Side-chain swaps in a minibinder against an archaeal BFN domain protein

The target is a BFN domain-containing protein, possibly a single domain of it, from unclassified Candidatus Micrarchaeota: MKLSTEGKPFRIGLDLASTNVPSLVGELRSKKFTGYLALCVKGRSGVEEAQALFDAGKIVACTYEYYKYEVLIEGEPAFKRLINACAAGYGVVDTYSLDEDALHLALVGNERAVFLAGDKPVQPPKVFSAALEEEAKALMEAQREDLLKKYKLANLKQVQK

The starting binder is a 63-residue minibinder: MSLAEKRKYRRRVYVIVHWKTRERGISLKKVIKAAREVLEEYPELDNPKNAKELIEKAIEKLS

In silico complex, binder last:
């Protein structure tokens, strides 16, 4: 997620093994928190990071990054991955407050990450699933193939001059 | 590097260190401290792409 305003520390360095993320999200909701949450975890193959924007306690945008594949998932699919990531064995949670103007700038900069969250609670699975990583790997492979096709077309256009 | 990028890097380092300390029985706090010392000597490693190399050097320094 691109953040032009860096935000003010709210709760930093929460170890995932000793943090109930659903309870934290519930507390952020009740406090009408405005800002973002970052959840960084060890997945099966590497480090993964979720970021979620809160507007007065409501999750309004989410991104999920797979560092190994350099893949960024945005919107509701990223939120599903955030929920799964809460079940990881190793992780850390940070939260930063944003004022209203900083939140609006973040939303404009991350339009594809915005989604309608609905009323469903954050309820992690019993066991962290790597199935969502396999989907992200397939997306990376498809994006790589598409870029190779565009590169091949760009070279052909250059030659036809 | 922006403060937001530094915050992402620190989270990444934290997770890698926590994961690796199980393998070697090394104190998490000692590895974080050693990583700061490595960055004083190798400031070019203060970049998200170099997190693995930074942690490996920190662990080596503790050996």
């Amino acid at each position: 997620m691109k953040l032009s305003t860096e935000g003010k520390p709210f709760r930093i360095g929460l170890d995932l093994a000793s943090t109930n993320v659903p309870s934290l999200v519930g507390e952020l909701r009740s406090k009408k928190f405005t800002g973002y949450l970052a959840l960084c975890v060890k997945g099966r193959s590497g480090v993964e990071e979720a970021q979620a924007l809160f507007d007065a306690g409501k999750i309004v945008a989410c991104t999920y990054e797979y560092y190994k594949y350099e893949v960024l998932i945005e919107g509701e699919p990223a939120f599903k991955r955030l929920i799964n990531a809460c079940a990881a064995g190793y992780g850390v949670v940070d939260t930063y407050s944003l004022d209203e103007d900083a939140l609006h700038l973040a939303l404009v900069g991350n339009e594809r990450a915005v989604f309608l969250a609905g009323d469903k609670p954050v309820q992690p699975p019993k066991v962290f699933s790597a199935a969502l990583e396999e989907e992200a790997k397939a997306l990376m492979e498809a994006q790589r193939e598409d870029l190779l096709k565009k590169y091949k077309l760009a070279n052909l256009k250059q030659v036809q001059k | 590097m922006s403060l937001a990028e530094k915050r992402k890097y620190r989270r990444r380092v934290y997770v890698i260190v926590h994961w690796k300390t199980r393998e070697r029985g090394i104190s998490l706090k000692k590895v974080i401290k050693a990583a700061r010392e490595v960055l004083e000597e190798y400031p070019e490693l203060d970049n998200p792409k170099n997190a693995k190399e930074l942690i490996e050097k920190a662990i080596e320094k503790l050996s």

The site is mostly strand surface. The target's Ala38, Cys40, Val41, Val47 and Val92 offer nonpolar patches, among the acids Asp15, Glu49, Glu65 and Asp94, the basic Lys42, and Tyr67, Tyr90 and Tyr96. The binder lays its first helix across them.

Every structure and outcome here comes from computation, and no affinity has been measured. Each mutant is made from, and compared with, the best design so far, called the working design. Swaps always refer to binder residues.

Mutant 1. Leu3→Phe + Arg7→His. In the first helix, Leu3 rests against the target's Glu6 and makes a backbone hydrogen bond to it, while Arg7 hydrogen-bonds to Tyr96 and the backbone of Glu6 and Gly7. The pair probably impairs binding and is dropped. Phe3 keeps the contact but loses the hydrogen bond, and His7 bonds to Glu6 and Tyr96 but no longer to Gly7. Histidine's shorter reach may matter, though either swap could be responsible.

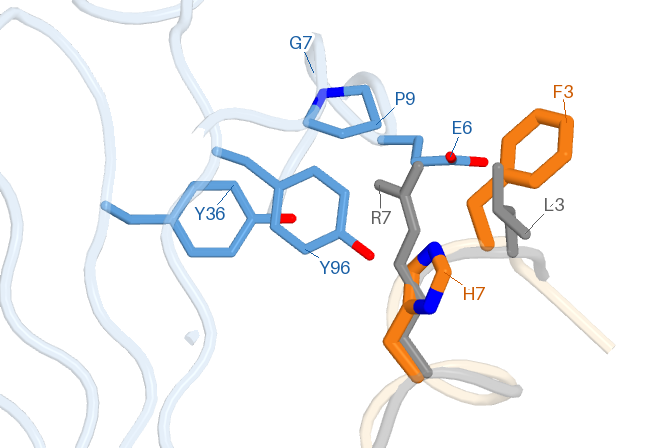
Arg7→His and Leu3→Phe near the target's Glu6, Gly7 and Tyr96, with old side chains gray, new ones orange and target residues blue. In every panel, a dashed line is a polar contact in that particular model; a bond that most other predictions lack is treated as absent in the text.

Mutant 2. Leu3→Phe + Ile16→Pro. Leu3 touches the target's Glu6, and Ile16, further along the helix, leans on its Val47. Predicted binding is greatly weakened relative to the working design, and the mutant cannot be placed reliably. Phe3 still allowed a defined complex in mutant 1, so proline is the likelier cause: it lacks the backbone NH that a helix needs.

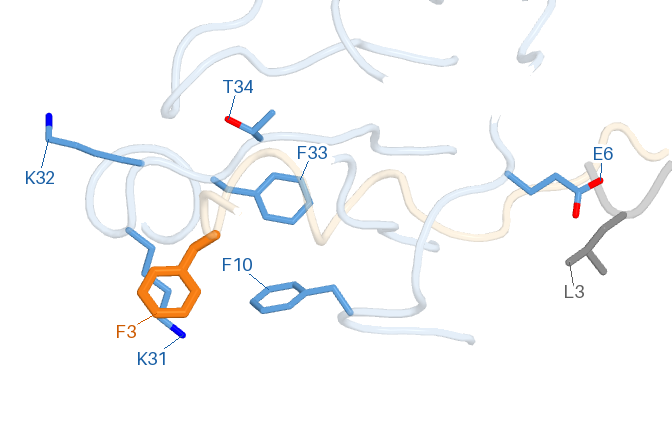
Leu3→Phe, laid onto the earlier design's pose, near the target's Glu6, Phe10 and Phe33.

Mutant 3. Arg11→Ser + Arg22→Ala. Arg11 lies across the target's Ala38, Cys40 and Val92 and forms salt bridges with Glu49 and Asp94, while Arg22 rests against Tyr90. The prediction is strongly unfavorable, with no dependable binding mode. Serine has neither arginine's length nor its charge, which makes position 11 the natural suspect, although the pair cannot establish that.

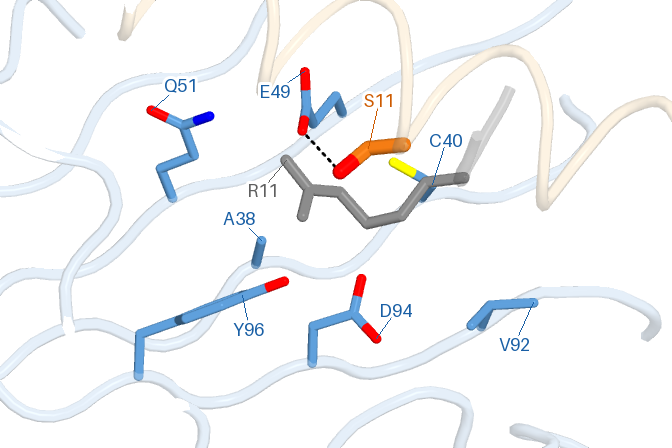
Arg11→Ser among the target's Ala38, Cys40, Glu49, Val92 and Asp94.

Mutant 4. Arg12→Ala + Arg22→Asp. Arg12 touches the target's Val47 and Tyr67, and Arg22 its Tyr90. These swaps probably improve binding, and both enter the working design. Ala12 keeps the Val47 contact, and Asp22 adds a hydrogen bond to Tyr90. The binder's Val15 now also meets Tyr90 and its Pro48 meets Tyr67, while Leu3 loses its backbone bond. Trimming two long side chains may let the binder settle differently, but their contributions cannot be separated.

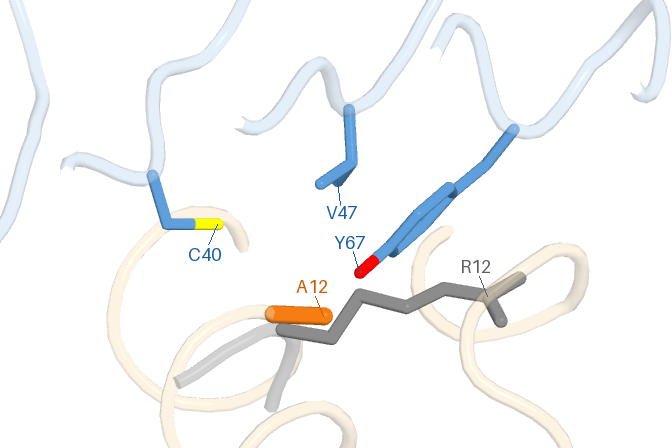
Arg12→Ala beside the target's Cys40, Val47 and Tyr67.

Mutant 5. Arg11→Tyr. This replaces the side chain that spans the target's Cys40 patch and links Glu49 with Asp94. Computed binding falls far below the working design's, and no trustworthy complex emerges. As a lone swap, it shows that position 11 matters. A rigid, neutral ring presumably cannot copy arginine, whose flexible stem covers nonpolar surface while its charged tip reaches both acids.

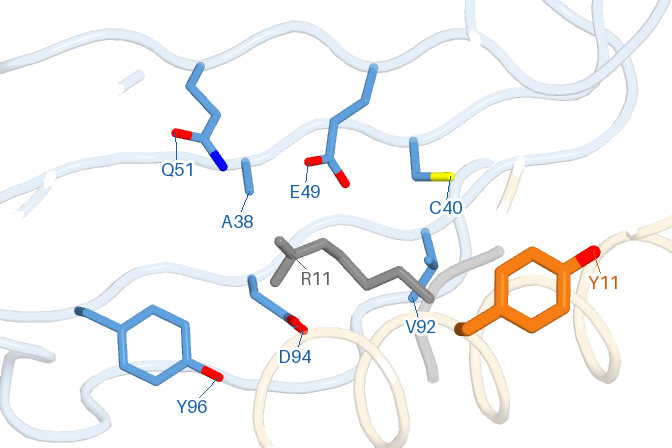
Arg11→Tyr, laid onto the earlier design's pose, with the target's Cys40, Glu49, Val92 and Asp94.

Mutant 6. Arg7→Glu + Arg11→Phe. Arg7 hydrogen-bonds to the target's Tyr96 and Glu6 backbone, and Arg11 pairs with Glu49 and Asp94. The model finds the combination highly unfavorable and gives no reliable placement. Phenylalanine probably shares tyrosine's problem, and Glu7 could add repulsion on this acidic stretch of the target.

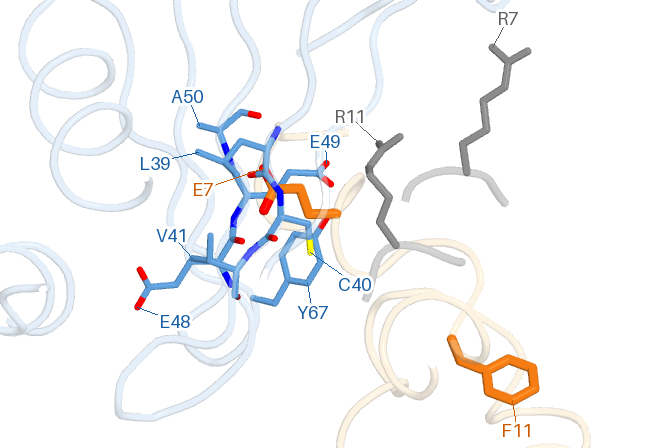
Arg11→Phe and Arg7→Glu, laid onto the earlier design's pose, with the target's Cys40, Glu49 and Tyr67.

Mutant 7. Arg11→Met + Val15→Asp. One helical turn from Arg11 and its salt bridges, Val15 nestles against the target's Cys40, Val41, Lys42, Tyr90 and Gly91. The swaps probably impair binding severely, leaving the binder's position uncertain. Methionine mimics arginine's stem without its charge, and aspartate would push a charge into close packing. Either might be enough.

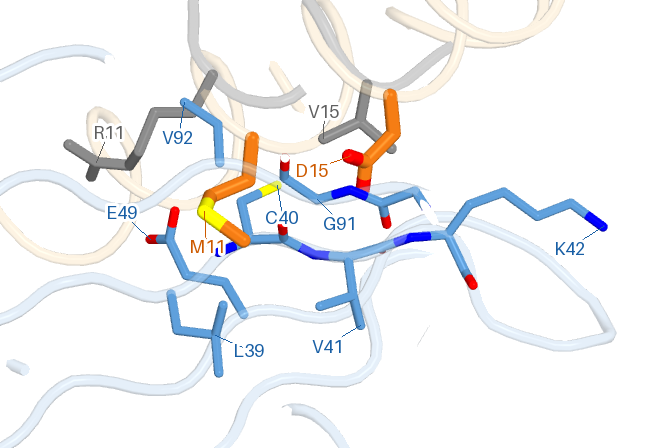
Arg11→Met and Val15→Asp, laid onto the earlier design's pose, near the target's Cys40, Lys42, Glu49 and Val92.

Mutant 8. Val15→Thr. Valine sits between the target's Cys40–Lys42 strand and Tyr90–Gly91, and threonine has nearly the same shape. Predicted binding is much weaker than the working design's, with no credible complex. The swap only trades a methyl for a hydroxyl, so the likely cost is burying a polar group without a good partner.

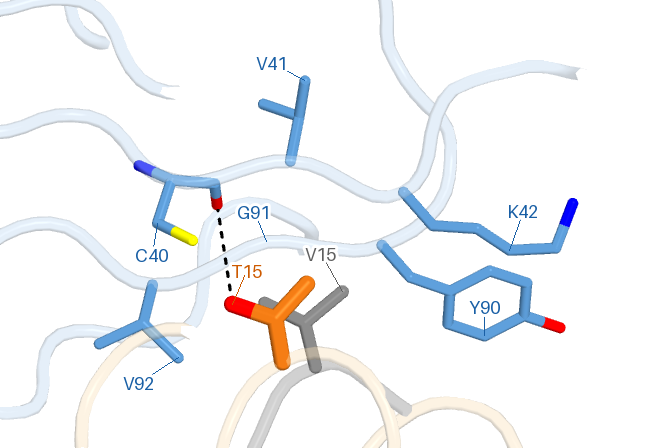
Val15→Thr among the target's Cys40, Val41, Lys42, Tyr90 and Gly91.

Mutant 9. Lys49→His. From a binder loop, Lys49 touches the target's Tyr67 and forms a salt bridge with Glu70. The swap has no clear predicted effect and is not kept. His49 makes no lasting contact with the target, while the binder's Arg7 gains a hydrogen bond to Tyr36. The lost bridge seems dispensable, as ion pairs at an interface's edge often are.

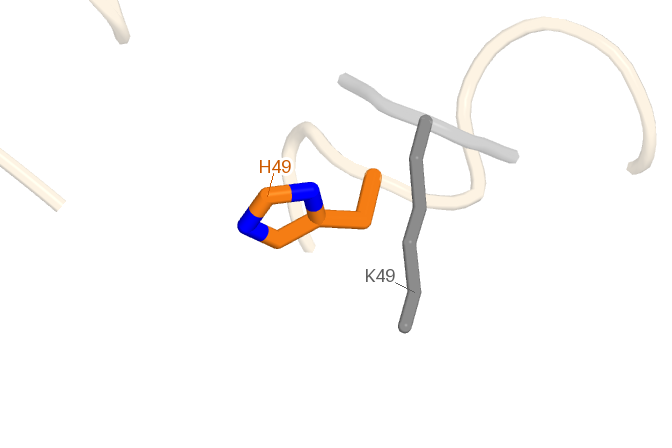
Lys49→His, with the old binder laid onto the new pose and no target residue near enough to draw.

Mutant 10. Lys8→Arg + Val15→Leu. Lys8 forms a salt bridge with the target's Glu65, and Val15 fills the spot beside Cys40 and Gly91. The pair probably does great harm to binding, and the model cannot settle on a complex. Arginine preserves the charge, so suspicion falls on leucine, which is nonpolar but perhaps too long for this space.

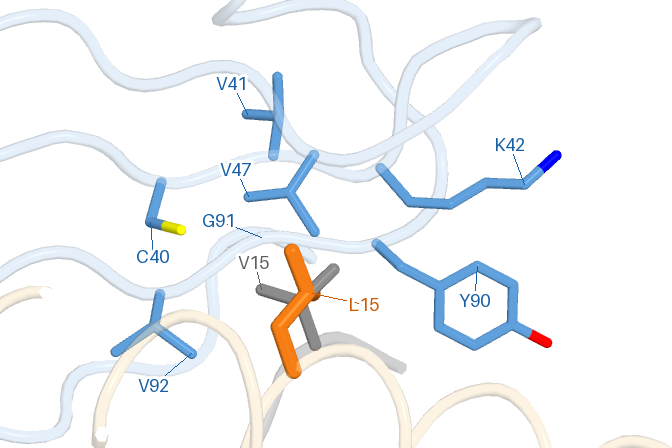
Val15→Leu against the target's Cys40, Lys42, Tyr90 and Gly91.

Mutant 11. Ile16→Val + Lys52→Glu. Ile16 leans on the target's Val47, while Lys52, in the third helix, has no regular partner on the target. Predicted binding is greatly improved, and this becomes the working design. Val16 only grazes Val47, Glu52 brushes Ser45 and Gly46, and the binder's Ala12 slips off Val47. These contacts do not explain the gain. Reversing a charge near the target's Lys42 may help, but neither swap is tested alone.

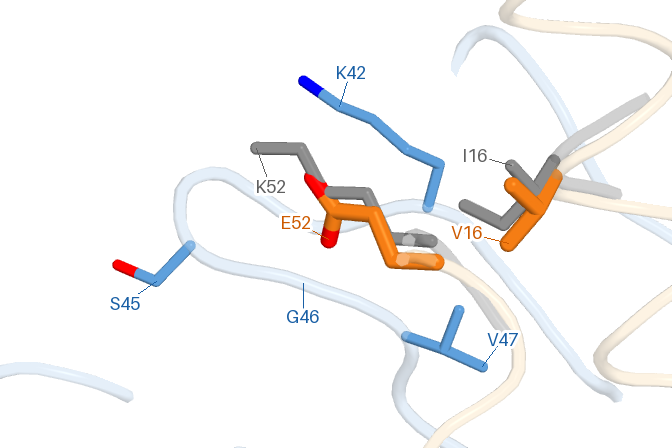
Ile16→Val and Lys52→Glu near the target's Lys42, Ser45, Gly46 and Val47.

Mutant 12. Lys8→Arg. The lysine's partner is the target's Glu65. The swap comes out neutral in the prediction, so lysine stays. Arg8 bridges both Glu49 and Glu65 and hydrogen-bonds to Tyr67, while the binder's Arg10 gains a bridge to Asp94 and its Lys49 leaves Tyr67. Either positive side chain seems adequate here, which strengthens the case against Leu15 in mutant 10.

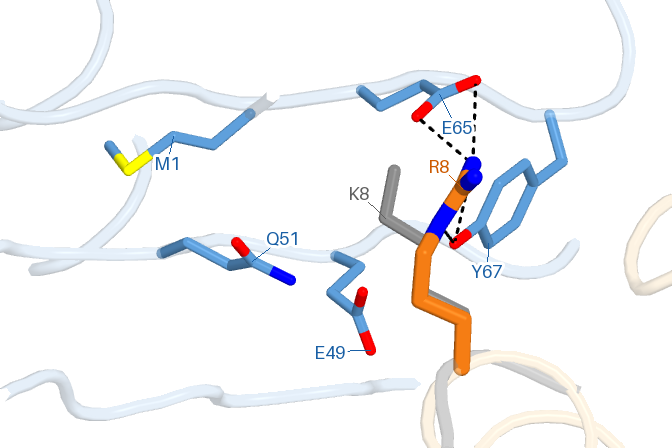
Lys8→Arg with the target's Glu49, Glu65 and Tyr67.

Mutant 13. Tyr9→Leu + Trp19→Glu. Tyr9 makes no consistent target contact, and Trp19 lies against the target's Lys42 and Tyr90. Together the swaps probably improve binding, and both are kept. Leu9 also stays clear of the target. Glu19 retains both contacts and adds a salt bridge to Lys42, as does the binder's Glu52. Two acids around one lysine are a plausible benefit, though Leu9 could contribute from within the binder.

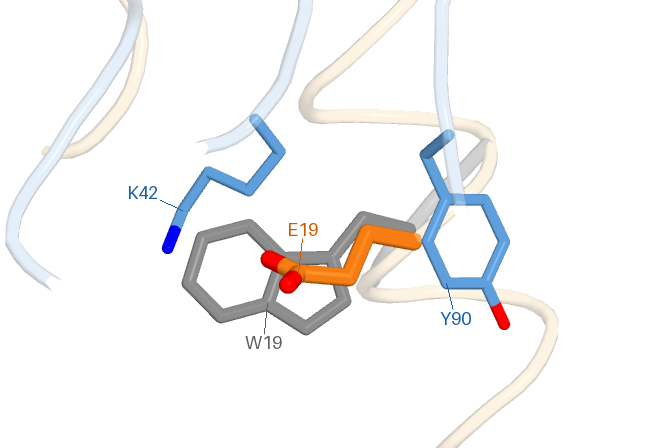
Trp19→Glu beside the target's Lys42 and Tyr90.

Mutant 14. Leu3→Arg + Pro48→Trp. Leu3 contacts the target's Glu6, and the loop residue Pro48 touches its Tyr67. Computed binding is about unchanged, and the working design stands. Arg3 trades a backbone hydrogen bond for a salt bridge with Glu6, and Trp48 reaches Glu65 as well as Tyr67. These outlying contacts may be worth little, or the two swaps may cancel.

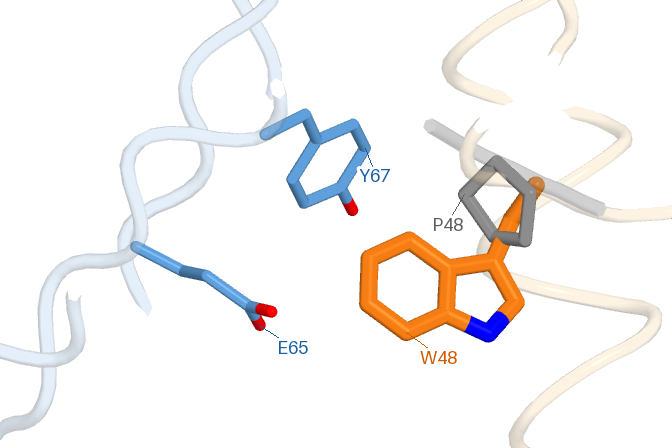
Pro48→Trp next to the target's Glu65 and Tyr67.

Mutant 15. Val17→Ala. Val17 belongs to the first helix but does not regularly touch the target. The swap is predicted to be favorable and joins the working design. Ala17 makes no lasting contact either, but the binder's His18 regains a hydrogen bond to the target's Asp15 and meets Tyr90, while Tyr14 loses some packing against Asp15. The effect looks indirect, perhaps because alanine suits a helix better than valine does.

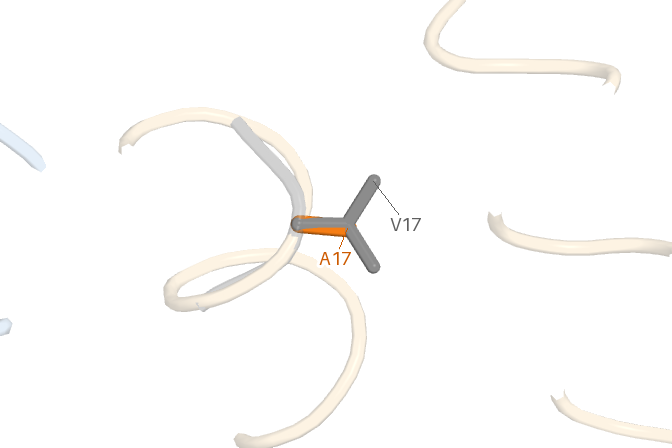
Val17→Ala, with no target residue close enough to appear.

Mutant 16. Glu52→Asp. Glu52 forms a salt bridge with the target's Lys42. Shortening it probably makes no real difference to binding, and glutamate stays. Asp52 only skims Lys42 and Gly46, so the direct bridge appears optional. A negative charge nearby may be sufficient.

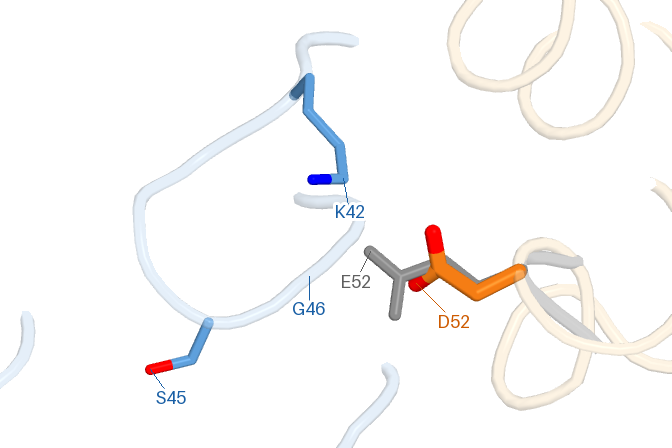
Glu52→Asp near the target's Lys42, Ser45 and Gly46.

Mutant 17. Lys8→Tyr + Pro48→Leu. Lys8 pairs with the target's Glu65, and Pro48 rests against its Tyr67. Predicted binding drops far below the working design's. Tyr8 touches Glu49 but makes no salt bridge, Leu48 keeps Tyr67 and adds a backbone hydrogen bond, and the binder's Lys49 lets go of Tyr67 and Glu70. Since mutants 9 and 14 tolerated changes in this loop, the lost charge at position 8 is the likelier cause.

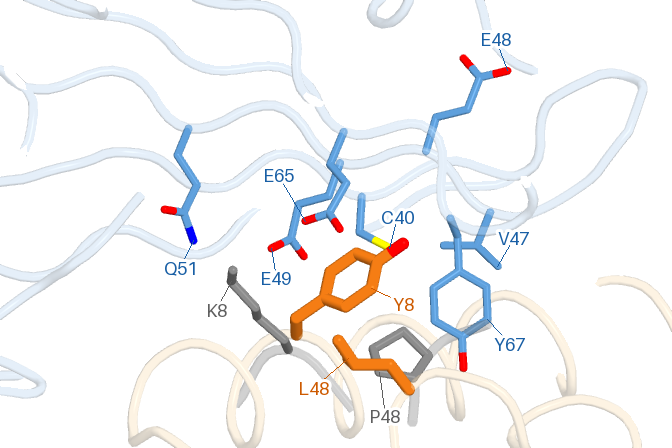
Lys8→Tyr and Pro48→Leu with the target's Glu49, Glu65 and Tyr67.

Mutant 18. Glu19→Trp + Asp22→Arg. Glu19 bridges to the target's Lys42 and Asp22 hydrogen-bonds to its Tyr90; both swaps restore starting residues. The model shows no clear effect, and neither is kept. Trp19 and Arg22 maintain the packing, but both polar bonds disappear, along with Glu52's bridge to Lys42. Those bonds seem unnecessary in this background, a caution against crediting them for the gains in mutants 4 and 13.

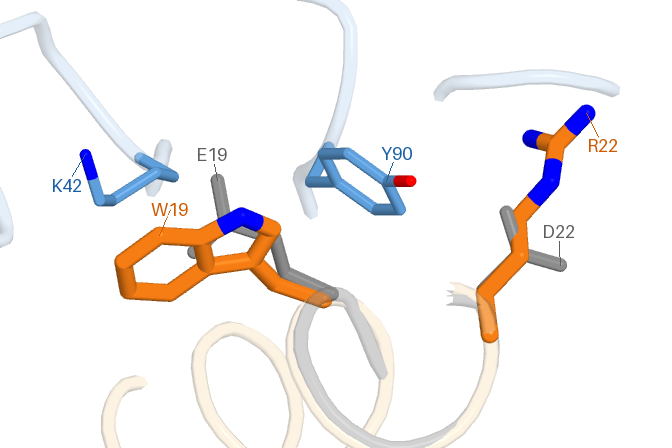
Glu19→Trp and Asp22→Arg against the target's Lys42 and Tyr90.

The best design overall is mutant 15, which carries Tyr9→Leu + Arg12→Ala + Ile16→Val + Val17→Ala + Trp19→Glu + Arg22→Asp + Lys52→Glu. It has a confidently modelled interface and is predicted to bind far better than the start: MSLAEKRKLRRAVYVVAHEKTDERGISLKKVIKAAREVLEEYPELDNPKNAEELIEKAIEKLS

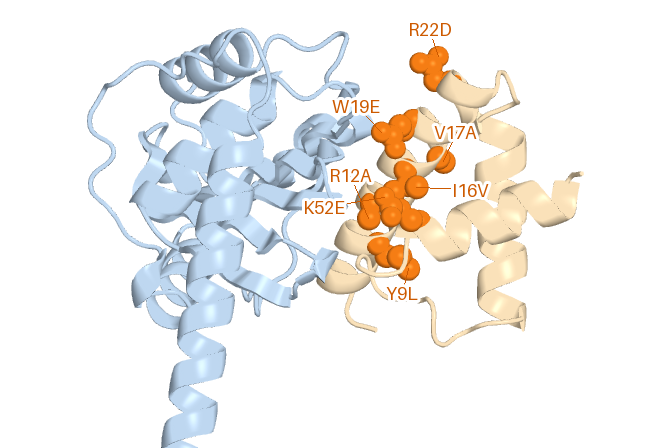
The whole final complex, with the target pale blue, the binder pale orange and side chains that differ from the start as orange spheres.

Above all, the predictions favor two anchors on the binder's first helix. Position 11 wants arginine, with its stem over the target's Ala38, Cys40 and Val92 and its tip between Glu49 and Asp94. Position 15 wants valine, small and nonpolar, against Cys40–Lys42 and Tyr90–Val92. Around them, the models keep a positive side chain at 8 for the target's Glu65, Arg7 and Arg10 by its Tyr96, and Tyr14 and His18 bonded to its Asp15.

The predictions also favor alanine at 17 and, with evidence only from paired swaps, smaller side chains at 12 and 16 and an acid at 52 near the target's Lys42. Binder positions 19, 22 and 49 look more forgiving. The changes they warn against are neutral replacements for Arg11, polar or larger residues at 15, proline within the binding helix and, probably, loss of the positive charge at 8.